A minibinder against an Actinomycetota transcriptional repressor

An arginine stood on a helix of the target, next to a tyrosine and just beyond a cluster of serines, offering a positive charge beside an aromatic ring. The target was a transcriptional repressor from Actinomycetota, possibly just one domain of it, and the binder had 93 residues. Every structure and outcome here was computed, and none was measured.

Target sequence: MGEDLHRAVADRLDLDGQRYTSGRRTLVETLVGATRPLTAAEVVTESDLSQSSAYRNLSVLEGAGVVHRVSGTDEFARFELAEDLTDHHHHHLICESCGVVRDFTVPDALEESVDALASQVARSAGFEVRDHRLDLFGHCADCRSATQV

Starting binder: SLLAYRVKKLLEFAARLSEKNKKNMDLLVMFVFDELMKEFGLTEENPELDKIIDNFFEEVKKLAEENGGILDPEFFFKFMPKYEELIKKIAAQ

The two are predicted to dock like this:
């Protein structure tokens, strides 16, 4: 349920000396509902927050570690919730032509295999491994259609 | 004005560093507005301030539309003195 998420967000904001306002809650809900990392302009459109409110709150949420930036090849900053708040690994498909970034997930068995590999590597290297990310680069359907003549 | 000077220096420096910074100039300008408001003690949410800042970005967007949709840093500088004065007026209340 979403109340555990909002409690975790509120706790992080409190550690950073920030309040979990209704505007910040709206922004978090917008990012939870998104199927991909959103640019700041897309956050404004999808949340119905004013531009100044959305931009200010993105900055506060990022400073508290609730939101992370993701960069595609188009160099526009994109934003998504920190993965440890959602308990899901969201991997990225990145279009090298237009810069669109889309989320994908993998079957649980594959994620378990990646986690096992990460644990083995961590033991061998003497590392503490906290997370992993899989980014796949290529061309989205729209860009492939535009270049297929 | 001091705000316009700070924004100009920040945007000129950022643009020299990368194309990424040029594409995210609105985020950099918002950061400068936040710092200005903190200097005036305006740290609480304020719908009047939000309206002022939204109008600033709308004027810049309108000017960019009149110029082929290209966002030139000079568009931000054009409107900064007006909006700095509006923010100062609220701070003096």
């Amino acid at each position: 349920m979403g109340e555990d998420l909002h409690r975790a967000v509120a706790d992080r904001l409190d550690l950073d000396g920030q309040r979990y306002t209704s505007g910040r809650r709206t922004l978090v809900e917008t990012l939870v509902g998104a199927t991909r990392p959103l640019t700041a302009a897309e956050v404004v459109t999808e949340s119905d927050l004013s531009q100044s409110s959305a931009y200010r709150n993105l900055s506060v949420l990022e400073g508290a570690g609730v939101v992370h930036r993701v960069s595609g090849t188009d160099e526009f900053a994109r934003f998504e919730l920190a993965e440890d708040l959602t308990d899901h690994h969201h991997h990225h498909l990145i279009c090298e032509s237009c810069g669109v970034v889309r989320d994908f997930t993998v079957p649980d068995a594959l994620e378990e295999s990646v986690d096992a590999l990460a644990s083995q590597v961590a033991r061998s290297a003497g590392f503490e491994v906290r997370d992993h990310r899989l980014d796949l680069f290529g061309h989205c359907a729209d860009c492939r259609s535009a270049t297929q003549v | 004005s001091l705000l316009a000077y700070r924004v100009k220096k920040l945007l000129e420096f950022a643009a020299r560093l990368s194309e990424k910074n040029k594409k995210n100039m609105d985020l950099l300008v918002m950061f400068v507005f936040d710092e200005l408001m903190k200097e005036f003690g305006l740290t609480e949410e304020n719908p009047e301030l939000d309206k002022i800042i939204d109008n600033f970005f709308e004027e810049v967007k309108k000017l960019a539309e009149e110029n082929g949709g290209i966002l030139d840093p000079e568009f931000f500088f054009k409107f900064m003195p007006k909006y700095e004065e509006l923010i100062k007026k609220i701070a003096a209340q």

The starting binder met the target's R56 and Y55 with its third helix, the serines with its fourth, and the loop around E75 with the end of its second. Each design was built on the best binder so far, the current lead, and compared with it.

1. N24F+D54Y was flagged for a large predicted loss of affinity. The binder's N24 had hydrogen-bonded to the target's backbone at E75 and A77, and its D54 to the target's S50 and S52. With aromatic rings replacing both small polar groups, no reliable complex emerged, and either swap could have been responsible.

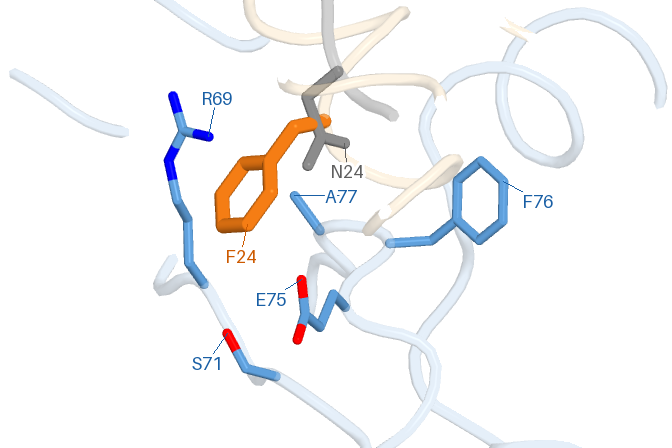
N24F, overlaid on the earlier pose near the target's E75, F76 and A77, with the old side chain gray, the new one orange and target residues blue. In every panel, a dashed line is a polar contact in that particular model; a bond that most other predictions lack is treated as absent in the text.

2. Next came K23F+D50N+F57T, predicted to bind far more loosely. The binder's K23 had bonded to the target's D74 backbone, its D50 had engaged S52 and R56, and its F57 had rested on Q51. Asparagine kept aspartate's shape without the charge for a salt bridge, but the new pose was too uncertain to single out that swap.

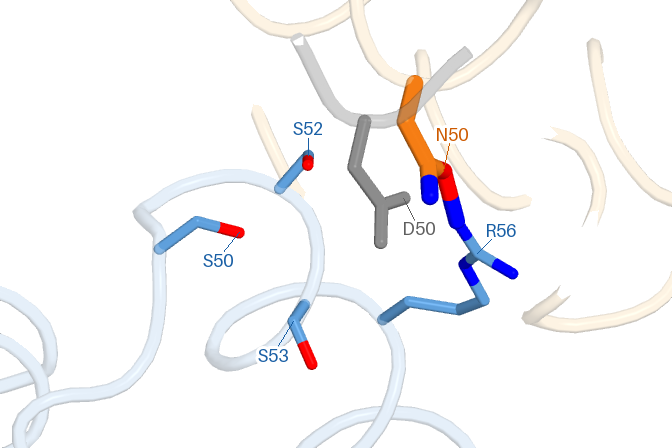
D50N with the target's S50, S52, S53 and R56.

3. The M30L variant was expected to be less able to bind. In helix 3, methionine had lain against the target's S52, Y55 and R56. Shorter, branched leucine may have fitted that spot poorly in this arrangement, though no trustworthy pose was available to check.

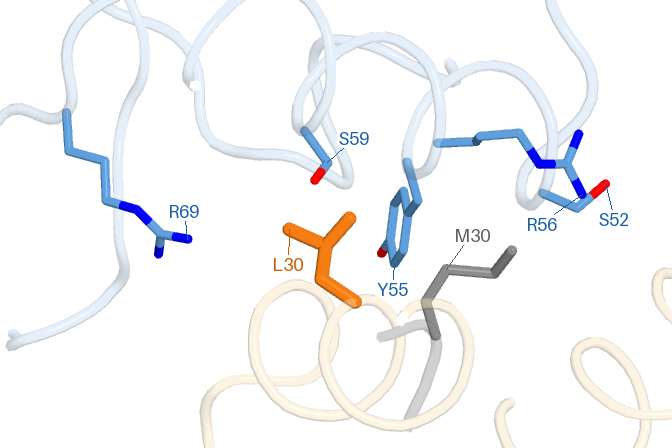
M30L, overlaid on the earlier pose beside the target's S52, Y55 and R56.

4. D50H+D54L pointed to a steep drop in predicted affinity. Both helix 4 aspartates had hydrogen-bonded to the target's S52, and the binder's D50 had also paired with R56. The complex could no longer be placed with confidence, plausibly because those serine hydroxyls and the arginine had lost their acidic partners.

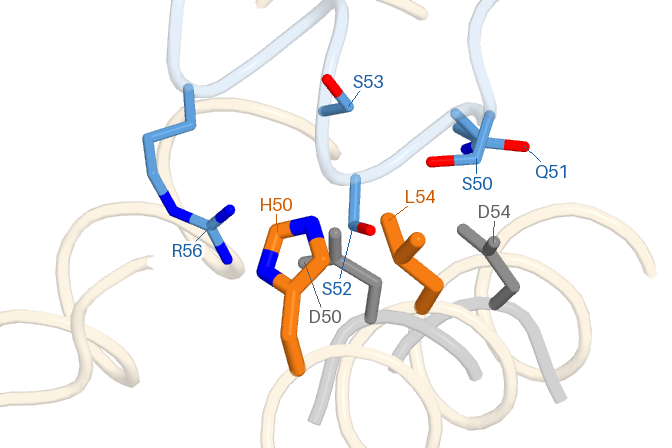
D50H+D54L, overlaid on the earlier pose near the target's S50, S52 and R56.

5. With E19D+K20Y+D54K, the modelled binding was far looser. The binder's E19 had only grazed the target's E75, whereas its K20 had bonded to S71 and E75. At position 54, a long positive side chain replaced the acid that had held the target's serines. No dependable pose remained to separate these effects.

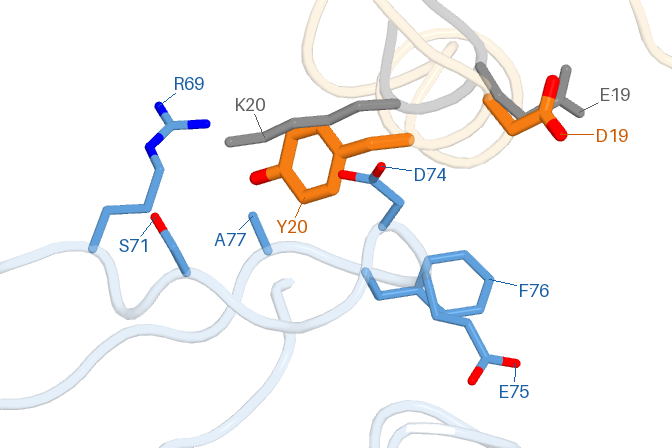
E19D+K20Y near the target's S71, D74 and E75.

6. L27Y was predicted to leave the binder about as able to bind. Leucine had nestled against the target's A40, Y55 and F79, while tyrosine merely brushed E75 in a shifted pose. The binder's K20 and K23 lost contacts, but its V29 and F33 settled onto the target's Y55, perhaps in compensation. The swap was not kept.

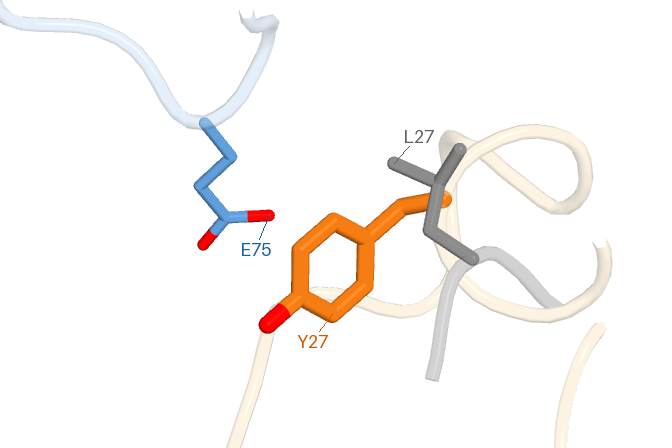
L27Y near the target's E75, with the old binder overlaid on the new pose.

7. D26E+E44D+F57M drew a flag for a large predicted affinity loss. The binder's D26 had hydrogen-bonded to the target's Y55, its E44 had just reached R19, and its F57 had leaned on Q51. Both acids kept their charge but changed their reach, and a ring became a flexible chain. Without a credible pose, the cause stayed open.

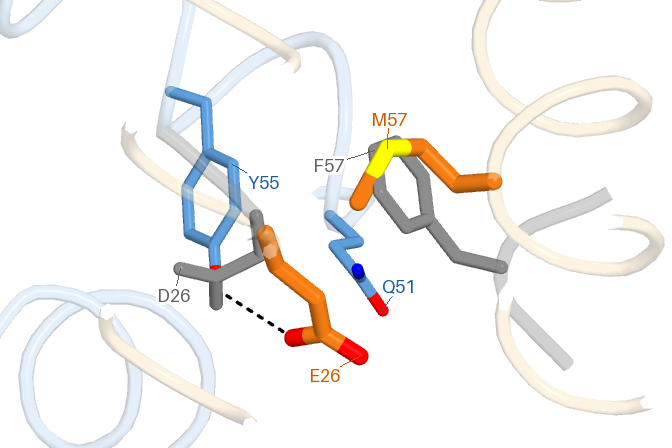
D26E+F57M with the target's Q51 and Y55.

8. K20T+L27W+I53A came out as a looser binder in the prediction. The swaps shortened the lysine that had reached the target's S71, put a bulky ring where leucine had met A40, Y55 and F79, and trimmed the isoleucine lying on S52. The pose became uncertain, and the starting binder remained the current lead.

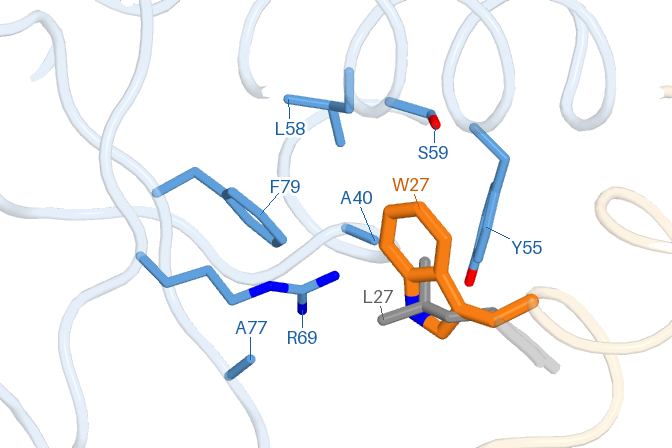
L27W with the target's A40, Y55 and F79.

9. The E45D variant was expected to bind about equally well. In the loop after helix 3, glutamate had skimmed the target's T21 and N57. Aspartate formed a salt bridge with R19, and the binder's E44 gained one with R24. Exposed salt bridges compete with water, which might explain the lack of benefit. The swap was not adopted here.

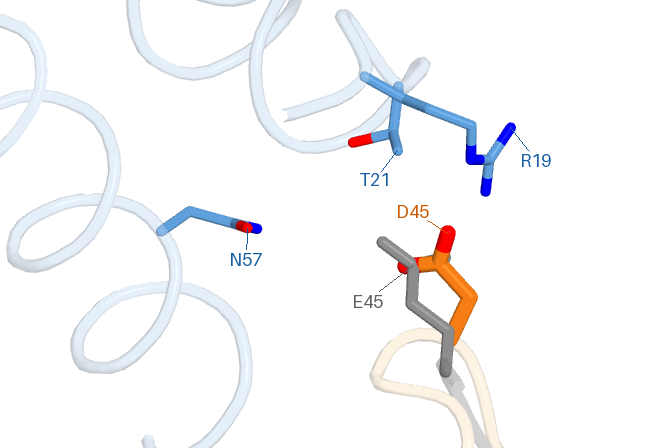
E45D with the target's R19, T21 and N57.

10. M30L+F33M+E45D signalled a predicted gain in affinity. In a shifted pose, the binder's L30 touched the target's Y55, while M33 lay across S52, Y55 and R56, where phenylalanine had made no steady contact. The binder's D45 paired with R56 and hydrogen-bonded to N57. Its V29, M37 and T43 also gained contacts, while K20 and N24 lost some.

Alone, M30L had hurt and E45D had been neutral. Flexible M33 may have taken over the old role of M30, but F33M was never tried separately, so the credit belonged to the combination. It became the current lead.

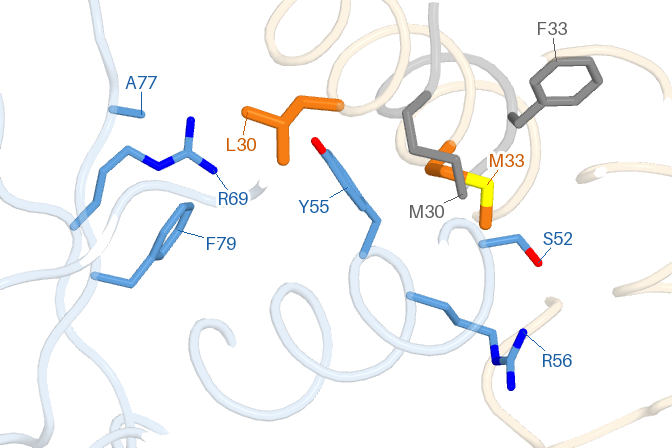
M30L+F33M near the target's S52, Y55 and R56, with the old binder overlaid on the new pose.

11. N24Y was modelled as binding about as tightly as the current lead. Asparagine had rested on the target's F76, whereas tyrosine found no steady partner, and the binder's E44, D50 and D54 each lost a contact. These losses did not explain the level outcome, and N24 stayed.

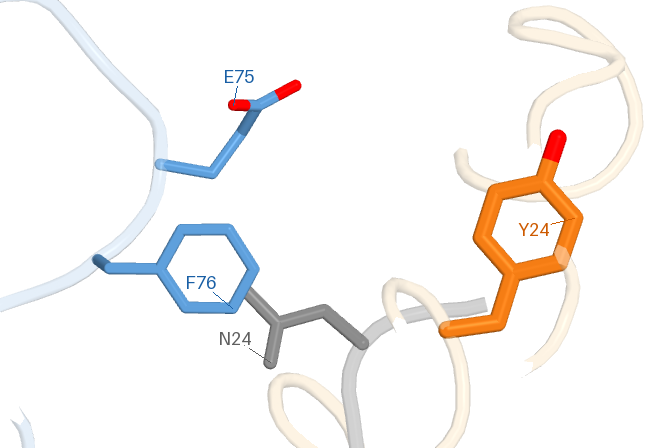
N24Y beside the target's E75 and F76.

12. M33L+E44D was predicted to leave the binder much less able to bind. The binder's M33 had spanned the target's S52, Y55 and R56, and its E44 had formed a salt bridge with R19. Both replacements were shorter and may have fallen short of those partners, but no convincing pose emerged.

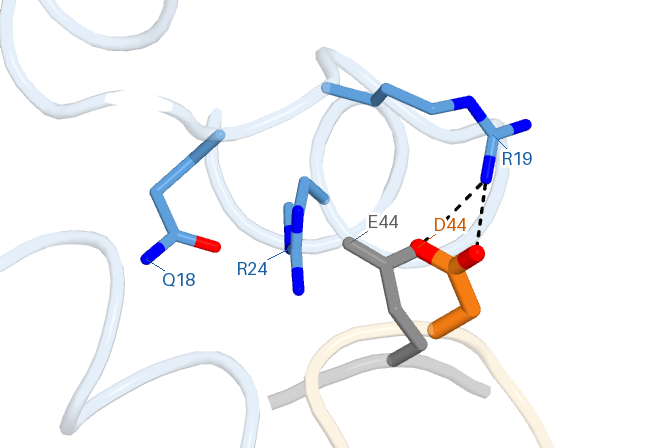
E44D with the target's Q18, R19 and R24.

13. The flag on L42M+D50Y was a sharp fall in predicted affinity. The binder's L42 had hardly met the target's R56, while its D50 had paired with that arginine, bonded to S52 and touched S53. Losing the compact acid seemed the likelier cause, although the unreliable pose could not confirm it.

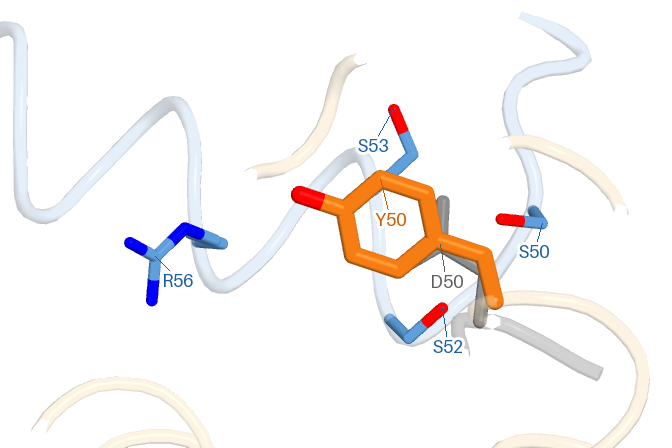
D50Y with the target's S50, S52, S53 and R56.

14. Then came V29L, predicted to bind far more tightly. Valine in helix 3 had touched the target's Q51 and Y55, and leucine touched only Y55. In helix 4, however, the binder's D54 now pressed on S52, F57 rested on Q51, and K61 hydrogen-bonded to Q51. Leucine, which suits helices better than valine, may have helped seat the two helices together. This became the current lead.

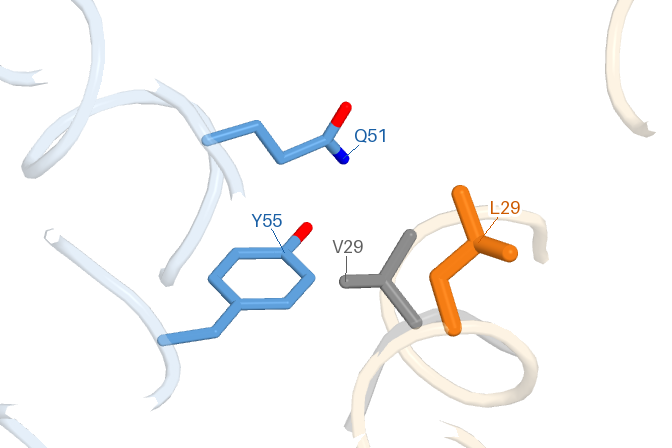
V29L with the target's Q51 and Y55.

15. The L42R+D45S variant was expected to be far less able to bind. The binder's L42 had grazed the target's R56, and arginine there found no lasting contact. Serine at 45 gave up the salt bridge to R56, and the binder's D50 lost its bond to S52, although D26 gained one to the A40 backbone. Making this loop more positive probably suited the arginine-rich surface poorly.

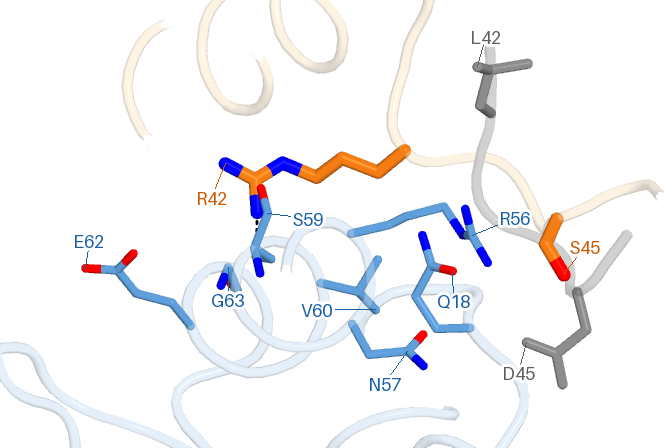
L42R+D45S near the target's R56, N57 and V60.

16. D50S was flagged for a predicted loss of affinity. Aspartate had hydrogen-bonded to the target's S52 and formed a salt bridge with R56, whereas serine offered only a backbone hydrogen bond to S52. This lone swap suggested that the charge mattered, consistent with the earlier designs carrying asparagine, histidine or tyrosine there.

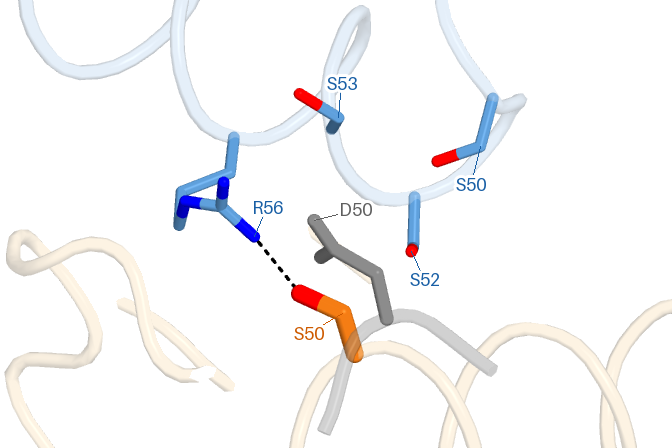
D50S with the target's S50, S52, S53 and R56.

17. L2N+D34E gave a tighter binder in the prediction. Position 2, in helix 1, had no steady target contact before or after. The binder's D34 had hydrogen-bonded to the target's S59, and the longer glutamate reached R69 for a salt bridge, though it also approached the like-charged E62. The binder's L29 lost contact with Y55. The new bridge plausibly helped, but neither swap was tested alone, and both entered the current lead.

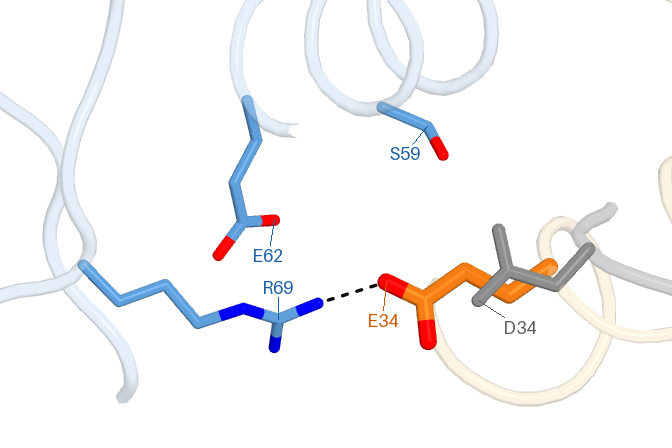
D34E with the target's S59, E62 and R69.

18. F57Q+E58F was expected to leave the binder far less able to bind. The binder's F57 had lain against the target's Q51, which its E58 had scarcely reached. Moving the ring one position along helix 4 may have removed that support, but the pose was too doubtful to tell.

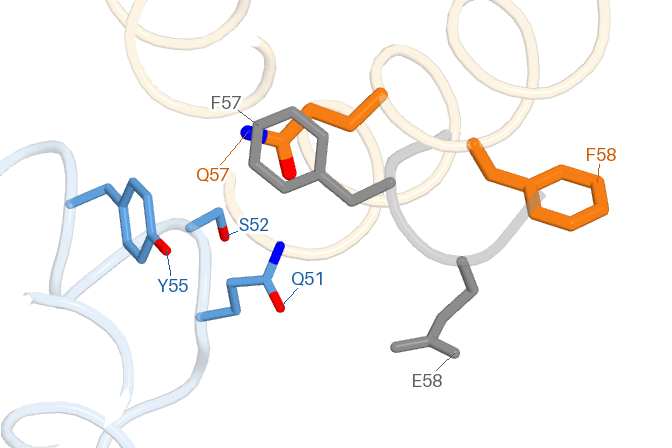
F57Q+E58F with the target's Q51, S52 and Y55.

The best overall was design 17, carrying L2N+V29L+M30L+F33M+D34E+E45D. It had a confidently modelled interface and was predicted to bind far better than the starting binder.

Final binder: SNLAYRVKKLLEFAARLSEKNKKNMDLLLLFVMEELMKEFGLTEDNPELDKIIDNFFEEVKKLAEENGGILDPEFFFKFMPKYEELIKKIAAQ

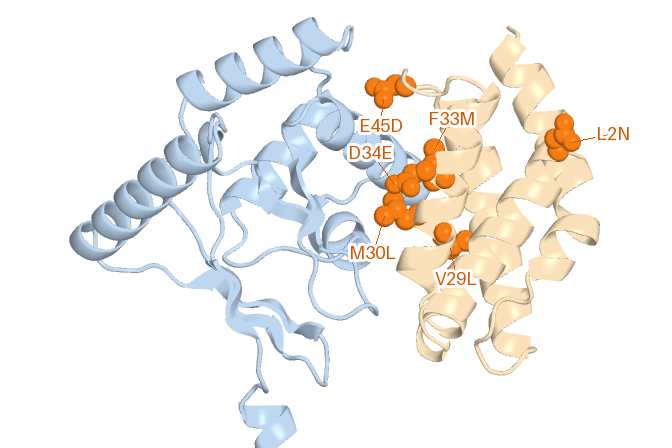
The whole final complex, with the target pale blue, the binder pale orange and side chains that differ from the start as orange spheres.

For this target, the predictions favored a nonpolar patch bordered by acids. The binder's L30, M33 and M37 covered the target's Y55, F79 and R56, with flexible methionines lying along the arginine. Leucine was strongly favored over valine at 29, probably for an indirect reason, since it ended without a steady target contact.

Around that patch, the predictions favored aspartates at binder positions 45 and 50 for the target's R56, and glutamates at 44 and 34 for R19 and R69. The binder's D50 and D54 supplied compact hydrogen-bond acceptors for the target's serines, while its F57 and K61 gave Q51 a ring to rest on and a donor. The evidence was most direct for D50, since the other acids were mostly changed in combination.

The predictions argued against removing the acids at 50 or 54, making the loop at 42 to 45 more positive, or giving up the ring at 57. They also argued against assuming that a conservative swap was harmless, or that it would behave the same way once its neighbours had changed.